The target is a bacterial radical SAM core domain-containing protein, or possibly one domain of it.

Target sequence: MAKKQLIIPAFLPFGGCAHQCVFCDQAGITGERALPPFESIAPLIEKYLSTWKGAGPRELAFYGGSFTGLPREVQEGYLEASNPYVESGRIDSVRISTRPDYIDPETLRFVKAYGVKTIELGVQSMSDEVLKASGRGHTAEDTRRAVALIKEAGIRLGVQLMPGLPRDTTETILDTVDKAVSLSPDFARLYPTLVLRNTPLFRMYERGEYVPWALDDMVRVCKEAMKRLASARVPVIRVGLQTTEELSLNFVAGPYHPSFRDLLLDTSRAR

Starting nanobody, numbered sequentially along the chain: EVQLVESGGGVVQPGGSLRLSCVASRIDFSRSWFAWYRQTPGNQRDWLATIGRRGITAYADSVKGRFTVSRDNAKNTVYLQMNSLRPEDTALYYCRDGMTDYWGQGTLVTVSS

Here is the predicted structure of the unmutated complex.
């Protein structure tokens, strides 16, 4: 049995993203929510380490934005703040989330030098039509290129997929899963698309331009997605958004369930 | 092709001082960060200090207040000033270039009681 990993989340709300994705919080994109100061990183790490009793690897994760889209000086500031913990062995590595179009060889050498060993890539879809309708600002080819560079650099790859984006169908969702599998990621996250307040998707929903997926339909397609990922030996480390006070306040519509993964594992629906 | 050459090691009495140098070649020195480590036989390398490209430093608790890391970009050299040396500081001392992950061959420091 693999030892449980500690993930220390450093949330950078929508930092580094210049695009207006339909699912992105507009306040974060416009900078209304300030990024945490670099000095906050050490206390955060210390807080998590002070209560951790496991023996597994310990990793600081920069989540909530597109890390490599931040100005290089800002990227460096965060990585410098965590670096003493990496060099002393108090944490084992750093993880970042970012976009396919924000990956190049120089950037990979830079983050790797500071102990980044995992990149979680916001793929969302491998359908260019879905990506365009979602305001992603990148293509499936950008994803293929970024994956090749990440793997060549010897960095672990996670892919995040969002079934149910505008113009997404059962067919394009499953095609996305097949194409993502062909990229040989080390793991995946699967996030059914929800309508949240203060997003462009919410405005589309209000205008009748986006119809969220029914829970049962999303469960059905995600069951098949999980089957394909499992057959390819791609672990799915997260399915569905974690229930938080913020999610509860902002949720409007869509296939939300607090135990979404349990619905995918329910075999009482023989088919 | 990258080379890091440590020097300045030697034998010193407890309470003494030594200054280690690490001369780097064939790297973009001004854009790199550097770290010092030490190693005793049979043990893993221990991190001691890091210096960023802008001169921001960090130290392990075991050496804080006694060791000072510095850099001279004009000479492509990183220094480790070691004061108030103790027998426990006896080790092989290594310099590492963080951007290339190259290590020097090390310089031996012996603190003889």
């Amino acid at each position: 049995m693999a030892k449980k990993q500690l993930i220390i989340p450093a949330f950078l709300p929508f930092g580094g993203c210049a695009h207006q994705c339909v699912f992105c919080d507009q306040a974060g994109i416009t900078g209304e929510r300030a990024l945490p100061p670099f000095e906050s990183i050490a206390p955060l790490i210390e807080k998590y380490l002070s209560t951790w009793k496991g023996a597994g690897p310990r990793e600081l994760a920069f989540y909530g934005g597109s890390f490599t889209g931040l100005p290089r000086e800002v990227q460096e500031g965060y990585l410098e703040a965590s670096n003493p913990y990496v060099e002393s062995g108090r944490i084992d590595s750093v993880r970042i989330s970012t976009r396919p179009d924000y990956i190049d060889p120089e950037t990979l050498r830079f983050v790797k030098a500071y102990g980044v060993k995992t990149i979680e890539l916001g793929v969302q879809s491998m359908s260019d039509e879905v990506l365009k309708a979602s305001g992603r600002g990148h293509t499936a080819e950008d994803t293929r290129r970024a994956v090749a560079l990440i793997k060549e650099a010897g960095i672990r790859l996670g892919v995040q997929l969002m079934p149910g984006l505008p113009r997404d169908t059962t067919e394009t969702i499953l095609d996305t899963v097949d194409k993502a599998v062909s990229l040989s990621p080390d793991f995946a996250r699967l996030y059914p698309t929800l309508v949240l307040r203060n997003t462009p998707l919410f405005r589309m929903y209000e205008r009748g331009e986006y119809v969220p997926w029914a829970l049962d339909d999303m469960v059905r397609v995600c069951k098949e997605a999980m089957k394909r990922l499992a057959s390819a030996r791609v672990p799915v480390i997260r399915v569905g958004l974690q229930t938080t006070e913020e999610l509860s306040l902002n949720f409007v519509a869509g296939p939300y369930h607090p135990s979404f993964r349990d619905l995918l594992l329910d075999t009482s629906r023989a088919r | 092709e990258v080379q890091l050459v440590e020097s300045g090691g030697g034998v010193v009495q407890p309470g003494g001082s030594l200054r280690l140098s690490c001369v780097a070649s064939r790297i973009d020195f001004s854009r790199s960060w550097f770290a010092w480590y030490r190693q005793t036989p049979g043990n893993q390398r221990d991190w001691l200090a890091t210096i960023g490209r802008r001169g921001i430093t960090a130290y392990a608790d075991s050496v804080k207040g006694r060791f000072t890391v510095s850099r001279d970009n004009a000479k492509n050299t990183v220094y480790l000033q070691m004061n108030s040396l103790r027998p426990e500081d006896t080790a092989l001392y290594y310099c590492r270039d963080g951007m290339t992950d190259y290590w020097g061959q090390g310089t031996l420091v012996t603190v003889s009681s």

All structures and binding outcomes described here are computed predictions, not measurements.

Step 1. What does the nanobody edit W33I do in CDR1, where tryptophan packs against target N83, E87 and Y114?

Result: It is predicted to be strongly deleterious, and no reliable pose emerges. With nothing else changed, isoleucine probably cannot replace the broad surface of the ring. The starting design remains the incumbent, the best so far.

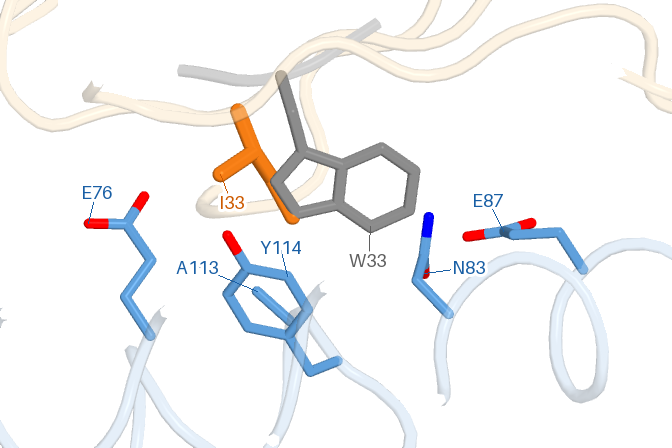
W33I near target N83, E87 and Y114, with the old side chain gray, the new one orange and target residues blue. Here and below, any dashes link polar atoms that lie close in one sampled model; a bond that most other predictions lack is treated as absent in the text.

Step 2. How do T50I, R54G and I56L fare together in CDR2? T50 grazes target N83 and E87, R54 forms a salt bridge with target E76, and I56 brushes target E80.

Result: The trio is predicted to be deleterious and is dropped. I50 packs on target N83 and P84 and L56 on E80, while G54 only skims E80. The lost salt bridge may outweigh the added packing, though no edit is tested alone.

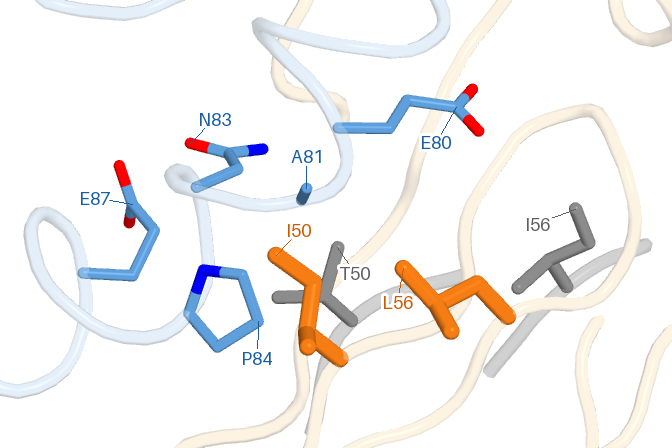
T50I and I56L beside target E80, N83 and P84.

Step 3. What follows from M99V in CDR3, where methionine rests on target F110 and A113?

Result: A strongly deleterious effect is predicted, with no dependable pose, so M99 stays. Short, branched valine may lack the reach to cover this hydrophobic patch.

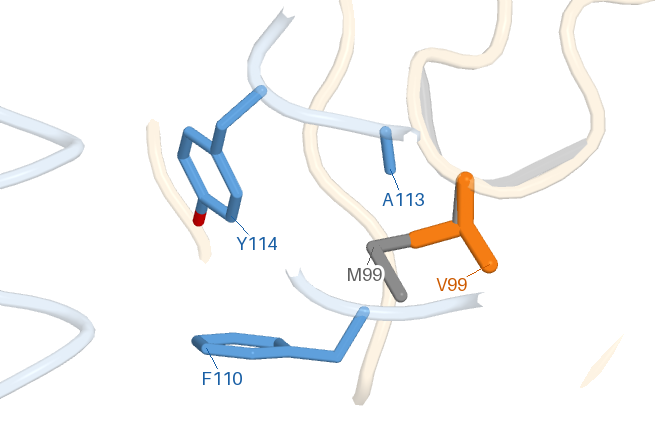
M99V laid onto the earlier pose, near target F110 and A113.

Step 4. What about G98N, at a CDR3 glycine that just grazes target A113?

Result: This edit is predicted to be strongly deleterious and is discarded. The model cannot place the binder with confidence. Glycine may permit a loop shape or close approach that a side chain obstructs.

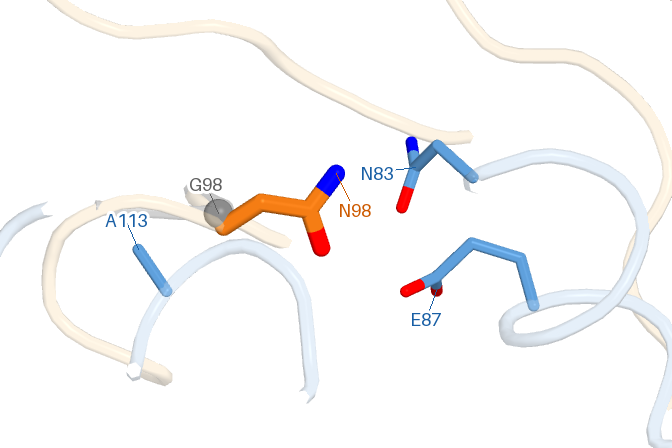
G98N laid onto the earlier pose, near target N83, E87 and A113.

Step 5. How does A35Q fare in CDR1, where alanine makes slight contact with target E87?

Result: It is predicted to be neutral, and the incumbent stands. The binder adopts a different pose, with Q35 hydrogen bonding to target S248, so the tie says little about glutamine's fit at the original site.

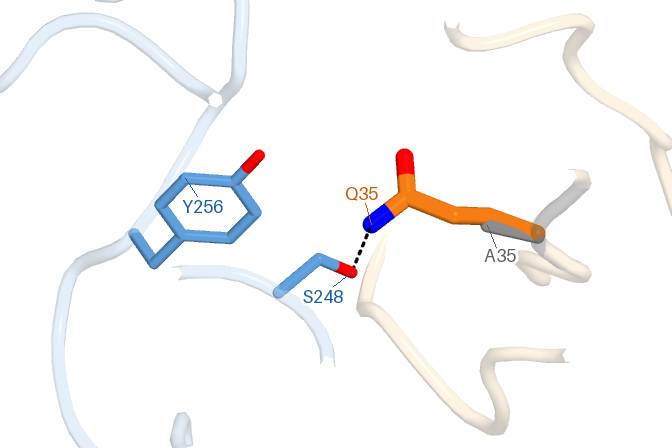
A35Q near target S248 and Y256, with the old binder laid onto the new pose.

Step 6. What happens with W33V, R53N and I56Y? W33 lies on target N83, E87 and Y114, R53 in CDR2 packs and forms a salt bridge with target E76, and I56 brushes target E80.

Result: The combination is predicted to be strongly deleterious, gives no trustworthy pose and is rejected. Shrinking residue 33 echoes step 1, but the other edits could contribute.

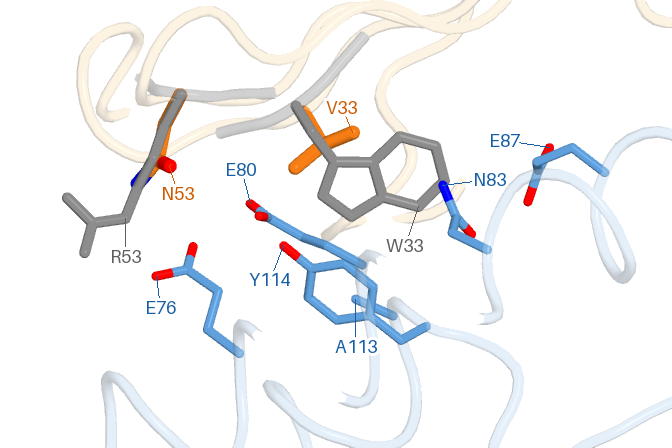
W33V and R53N laid onto the earlier pose, near target E76, N83, E87 and Y114.

Step 7. How do G52K, I56A and G98L act together? The CDR2 residues G52 and I56 lightly touch target E80, as G98 does target A113.

Result: Together they are predicted to be strongly deleterious, leaving the pose uncertain and the incumbent unchanged. Losing G98 is a plausible cause, so lysine at 52 cannot be judged separately.

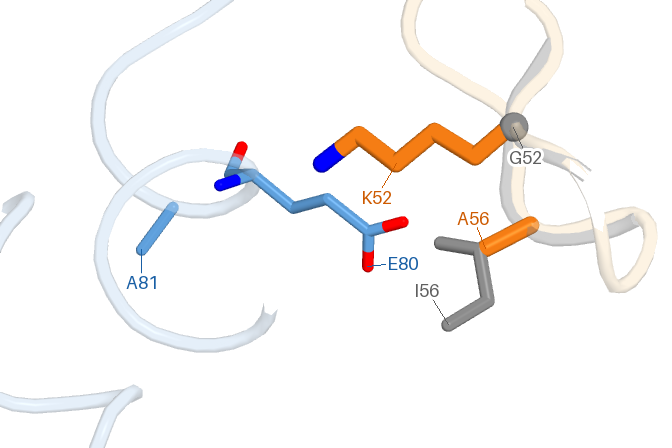
G52K and I56A laid onto the earlier pose, near target E80 and A81.

Step 8. What comes of R53G, I56L and G98M? R53 pairs with target E76, while I56 and G98 skim target E80 and A113, respectively.

Result: This set is also predicted to be strongly deleterious and is dropped, with no reliable pose. It removes both a salt bridge and the CDR3 glycine, and their effects cannot be separated.

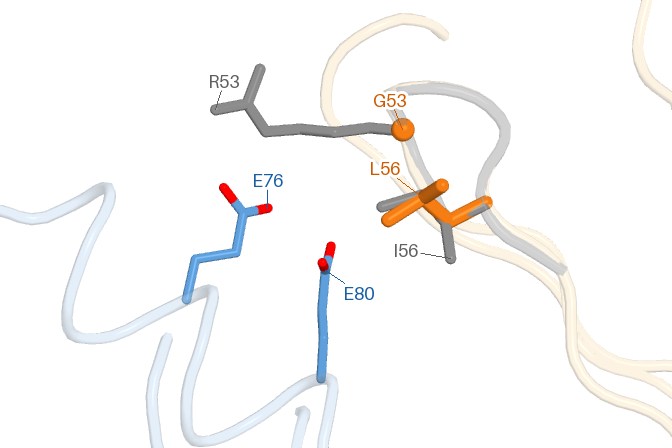
I56L and R53G laid onto the earlier pose, near target E76 and E80.

Step 9. What does G98E do, placing an acid where glycine brushes target A113?

Result: Glutamate is predicted to be deleterious, though less so than asparagine, and G98 stays. The pose is again uncertain. Having any side chain here may matter more than its charge.

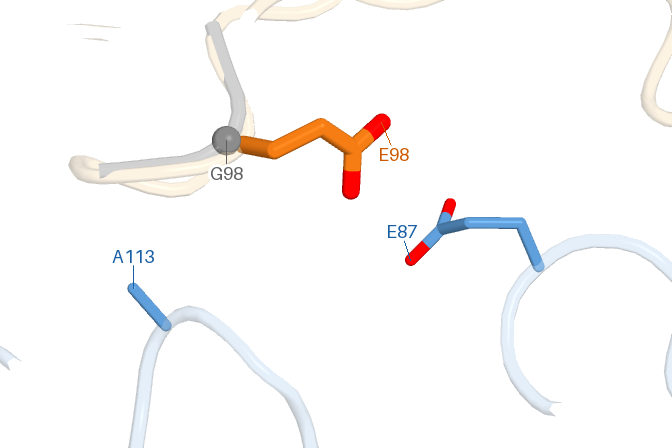
G98E laid onto the earlier pose, near target E87 and A113.

Step 10. How does M99I compare with the methionine that packs on target F110 and A113?

Result: Isoleucine is predicted to be strongly deleterious, yields no confident placement and is not kept. Like valine, it branches near the backbone, suggesting that hydrophobicity cannot substitute for methionine's length and flexibility.

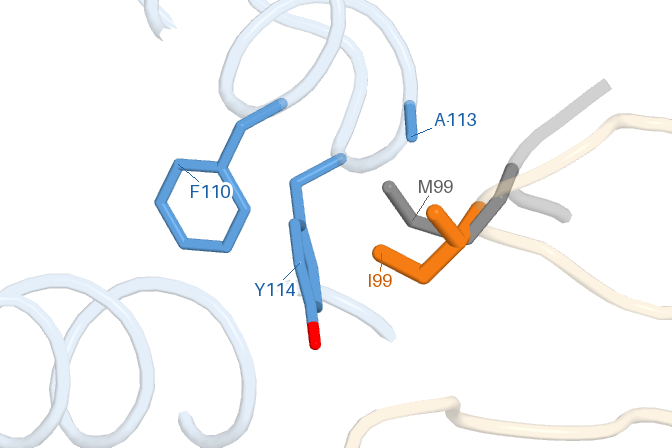
M99I beside target F110, A113 and Y114.

Step 11. What is the effect of R31K, at a CDR1 arginine with no stable target contact?

Result: The edit is predicted to be beneficial, and this variant becomes the incumbent. K31 keeps the positive charge and makes no lasting contact either, so the contacts do not explain the gain.

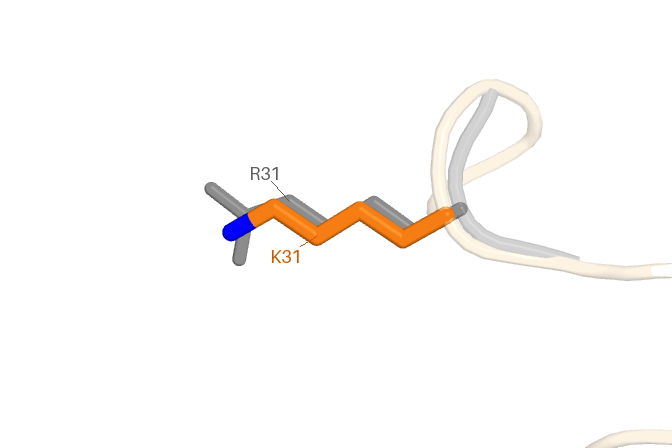
R31K, with no target residue close enough to be drawn.

Step 12. How does W33I fare with K31 in place? The tryptophan it replaces packs on target N83, E87 and Y114.

Result: The edit is predicted to be strongly deleterious, so W33 stays. I33 packs on target F110 and Y114 but not N83 or E87, and binder M99 loses its packing on target A113. The smaller residue seems to leave the surface around N83 poorly covered.

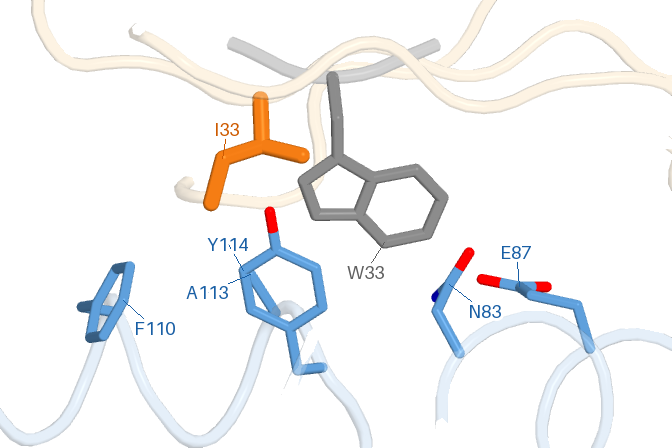
W33I among target N83, E87, F110 and Y114.

Step 13. What about A58I in CDR2, where alanine sits against target P84?

Result: A strongly deleterious outcome is predicted, without a credible pose, and A58 is retained. A methyl group may be all that fits against the proline ring.

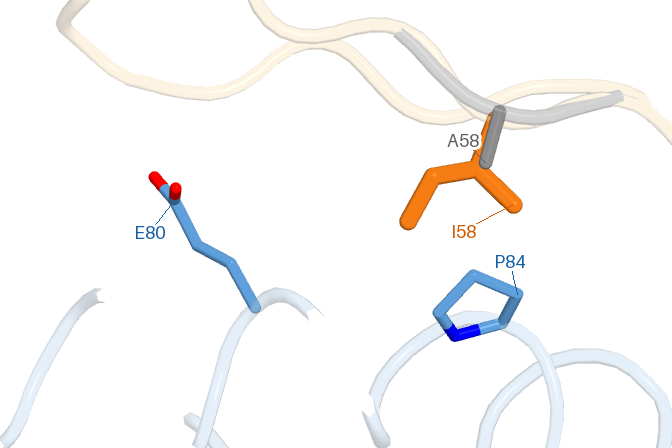
A58I laid onto the earlier pose, near target E80 and P84.

Step 14. What happens when G98R replaces the glycine's faint contact with target A113 with a long, basic side chain?

Result: Arginine is predicted to be strongly deleterious and is rejected, with the pose unresolved. Neutral, acidic and basic replacements have all lost, which points to space or backbone shape as the constraint.

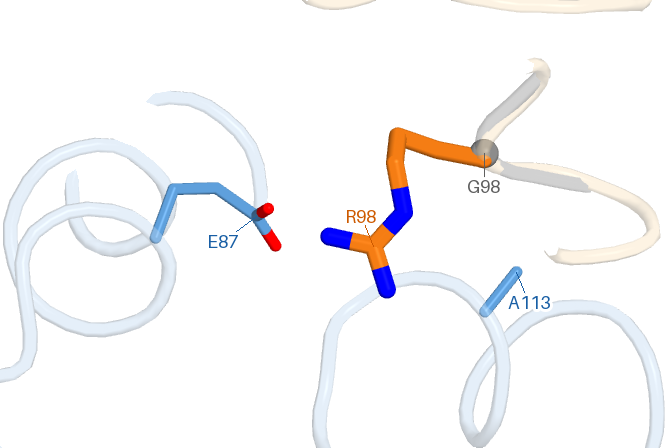
G98R laid onto the earlier pose, near target E87 and A113.

Step 15. What does G52F do in CDR2, where glycine only skims target E80?

Result: Phenylalanine is predicted to be beneficial and joins K31 in the incumbent. F52 packs on target E80, N83 and Y114, probably filling space that glycine left empty. Binder R53 stops packing on target E76 but keeps their salt bridge.

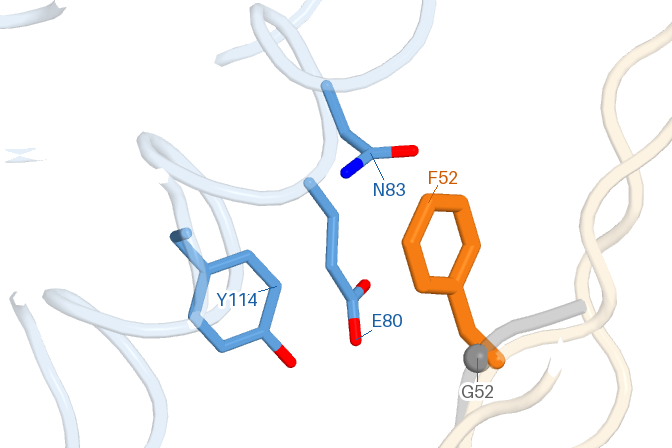
G52F beside target E80, N83 and Y114.

Step 16. How does R96Y fare in CDR3, where arginine forms a salt bridge with target E87?

Result: The swap is predicted to be strongly deleterious, no reliable pose is found, and R96 stays. Tyrosine can hydrogen bond but lacks the positive charge that this glutamate probably needs as a partner.

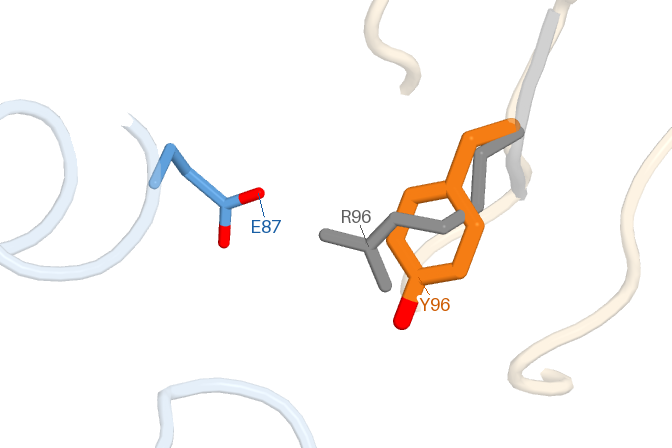
R96Y laid onto the earlier pose, near target E87.

Step 17. What do W33I, R53L and I56G do together? W33 packs on target N83, E87 and Y114 and hydrogen bonds to Y114. R53 forms a salt bridge with target E76, and I56 grazes target E80.

Result: The combination is predicted to be beneficial and becomes the incumbent. I33 packs on target A113 and Y114, L53 packs on target F110 and Y114, and G56 makes no stable contact. Elsewhere in the binder, K31 gains a salt bridge with target E106, Y37 a hydrogen bond to the backbone of target E87, and T50 packing on target N83. Binder A58 leaves target P84, and M99 leaves target F110 and A113.

W33I lost twice alone, so context evidently matters. F52 and L53 may now supply the coverage that tryptophan provided, though no single edit can take the credit.

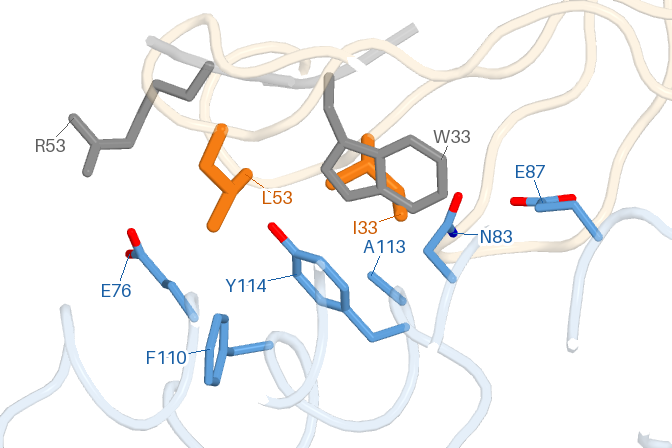
W33I and R53L near target E76, N83, F110, A113 and Y114.

The best design overall carries R31K, W33I, G52F, R53L and I56G. It is predicted to be far better than the start, with a confidently modelled interface.

Final sequence: EVQLVESGGGVVQPGGSLRLSCVASRIDFSKSIFAWYRQTPGNQRDWLATIFLRGGTAYADSVKGRFTVSRDNAKNTVYLQMNSLRPEDTALYYCRDGMTDYWGQGTLVTVSS

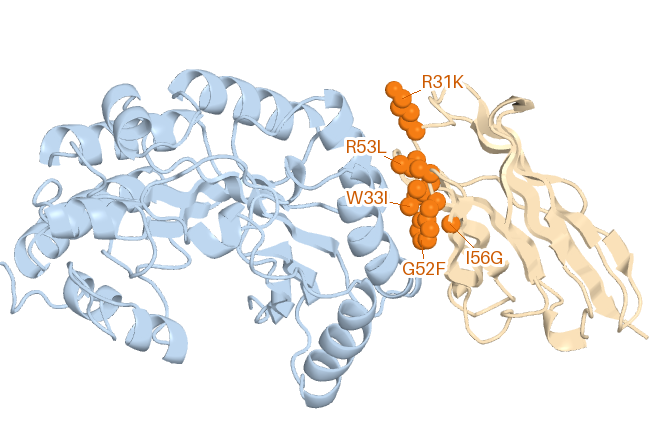
The final complex, with the target pale blue, the binder pale orange and side chains that differ from the start as orange spheres.

The predictions favor a binder that covers the target's helical patch at F110, A113 and Y114 with hydrophobic side chains and meets the surrounding glutamates with positive charges. Binder I33, F52 and L53 cluster on target Y114, with the F52 ring also reaching E80 and N83. Binder K31, R54 and R96 pair with target E106, E76 and E87, respectively. Binder T50 hydrogen bonds to target N83, and M99 now packs on target R109. The framework contributes through two residues never edited: Y37 hydrogen bonds to target E87, and W47 packs on target P84, E87 and S88.

On the backgrounds tested, the predictions favor glycine at binder position 98, a small residue at 58, arginine at 96, and methionine over valine or isoleucine at 99. They argue against shrinking W33 unless neighboring hydrophobic residues can take over its packing.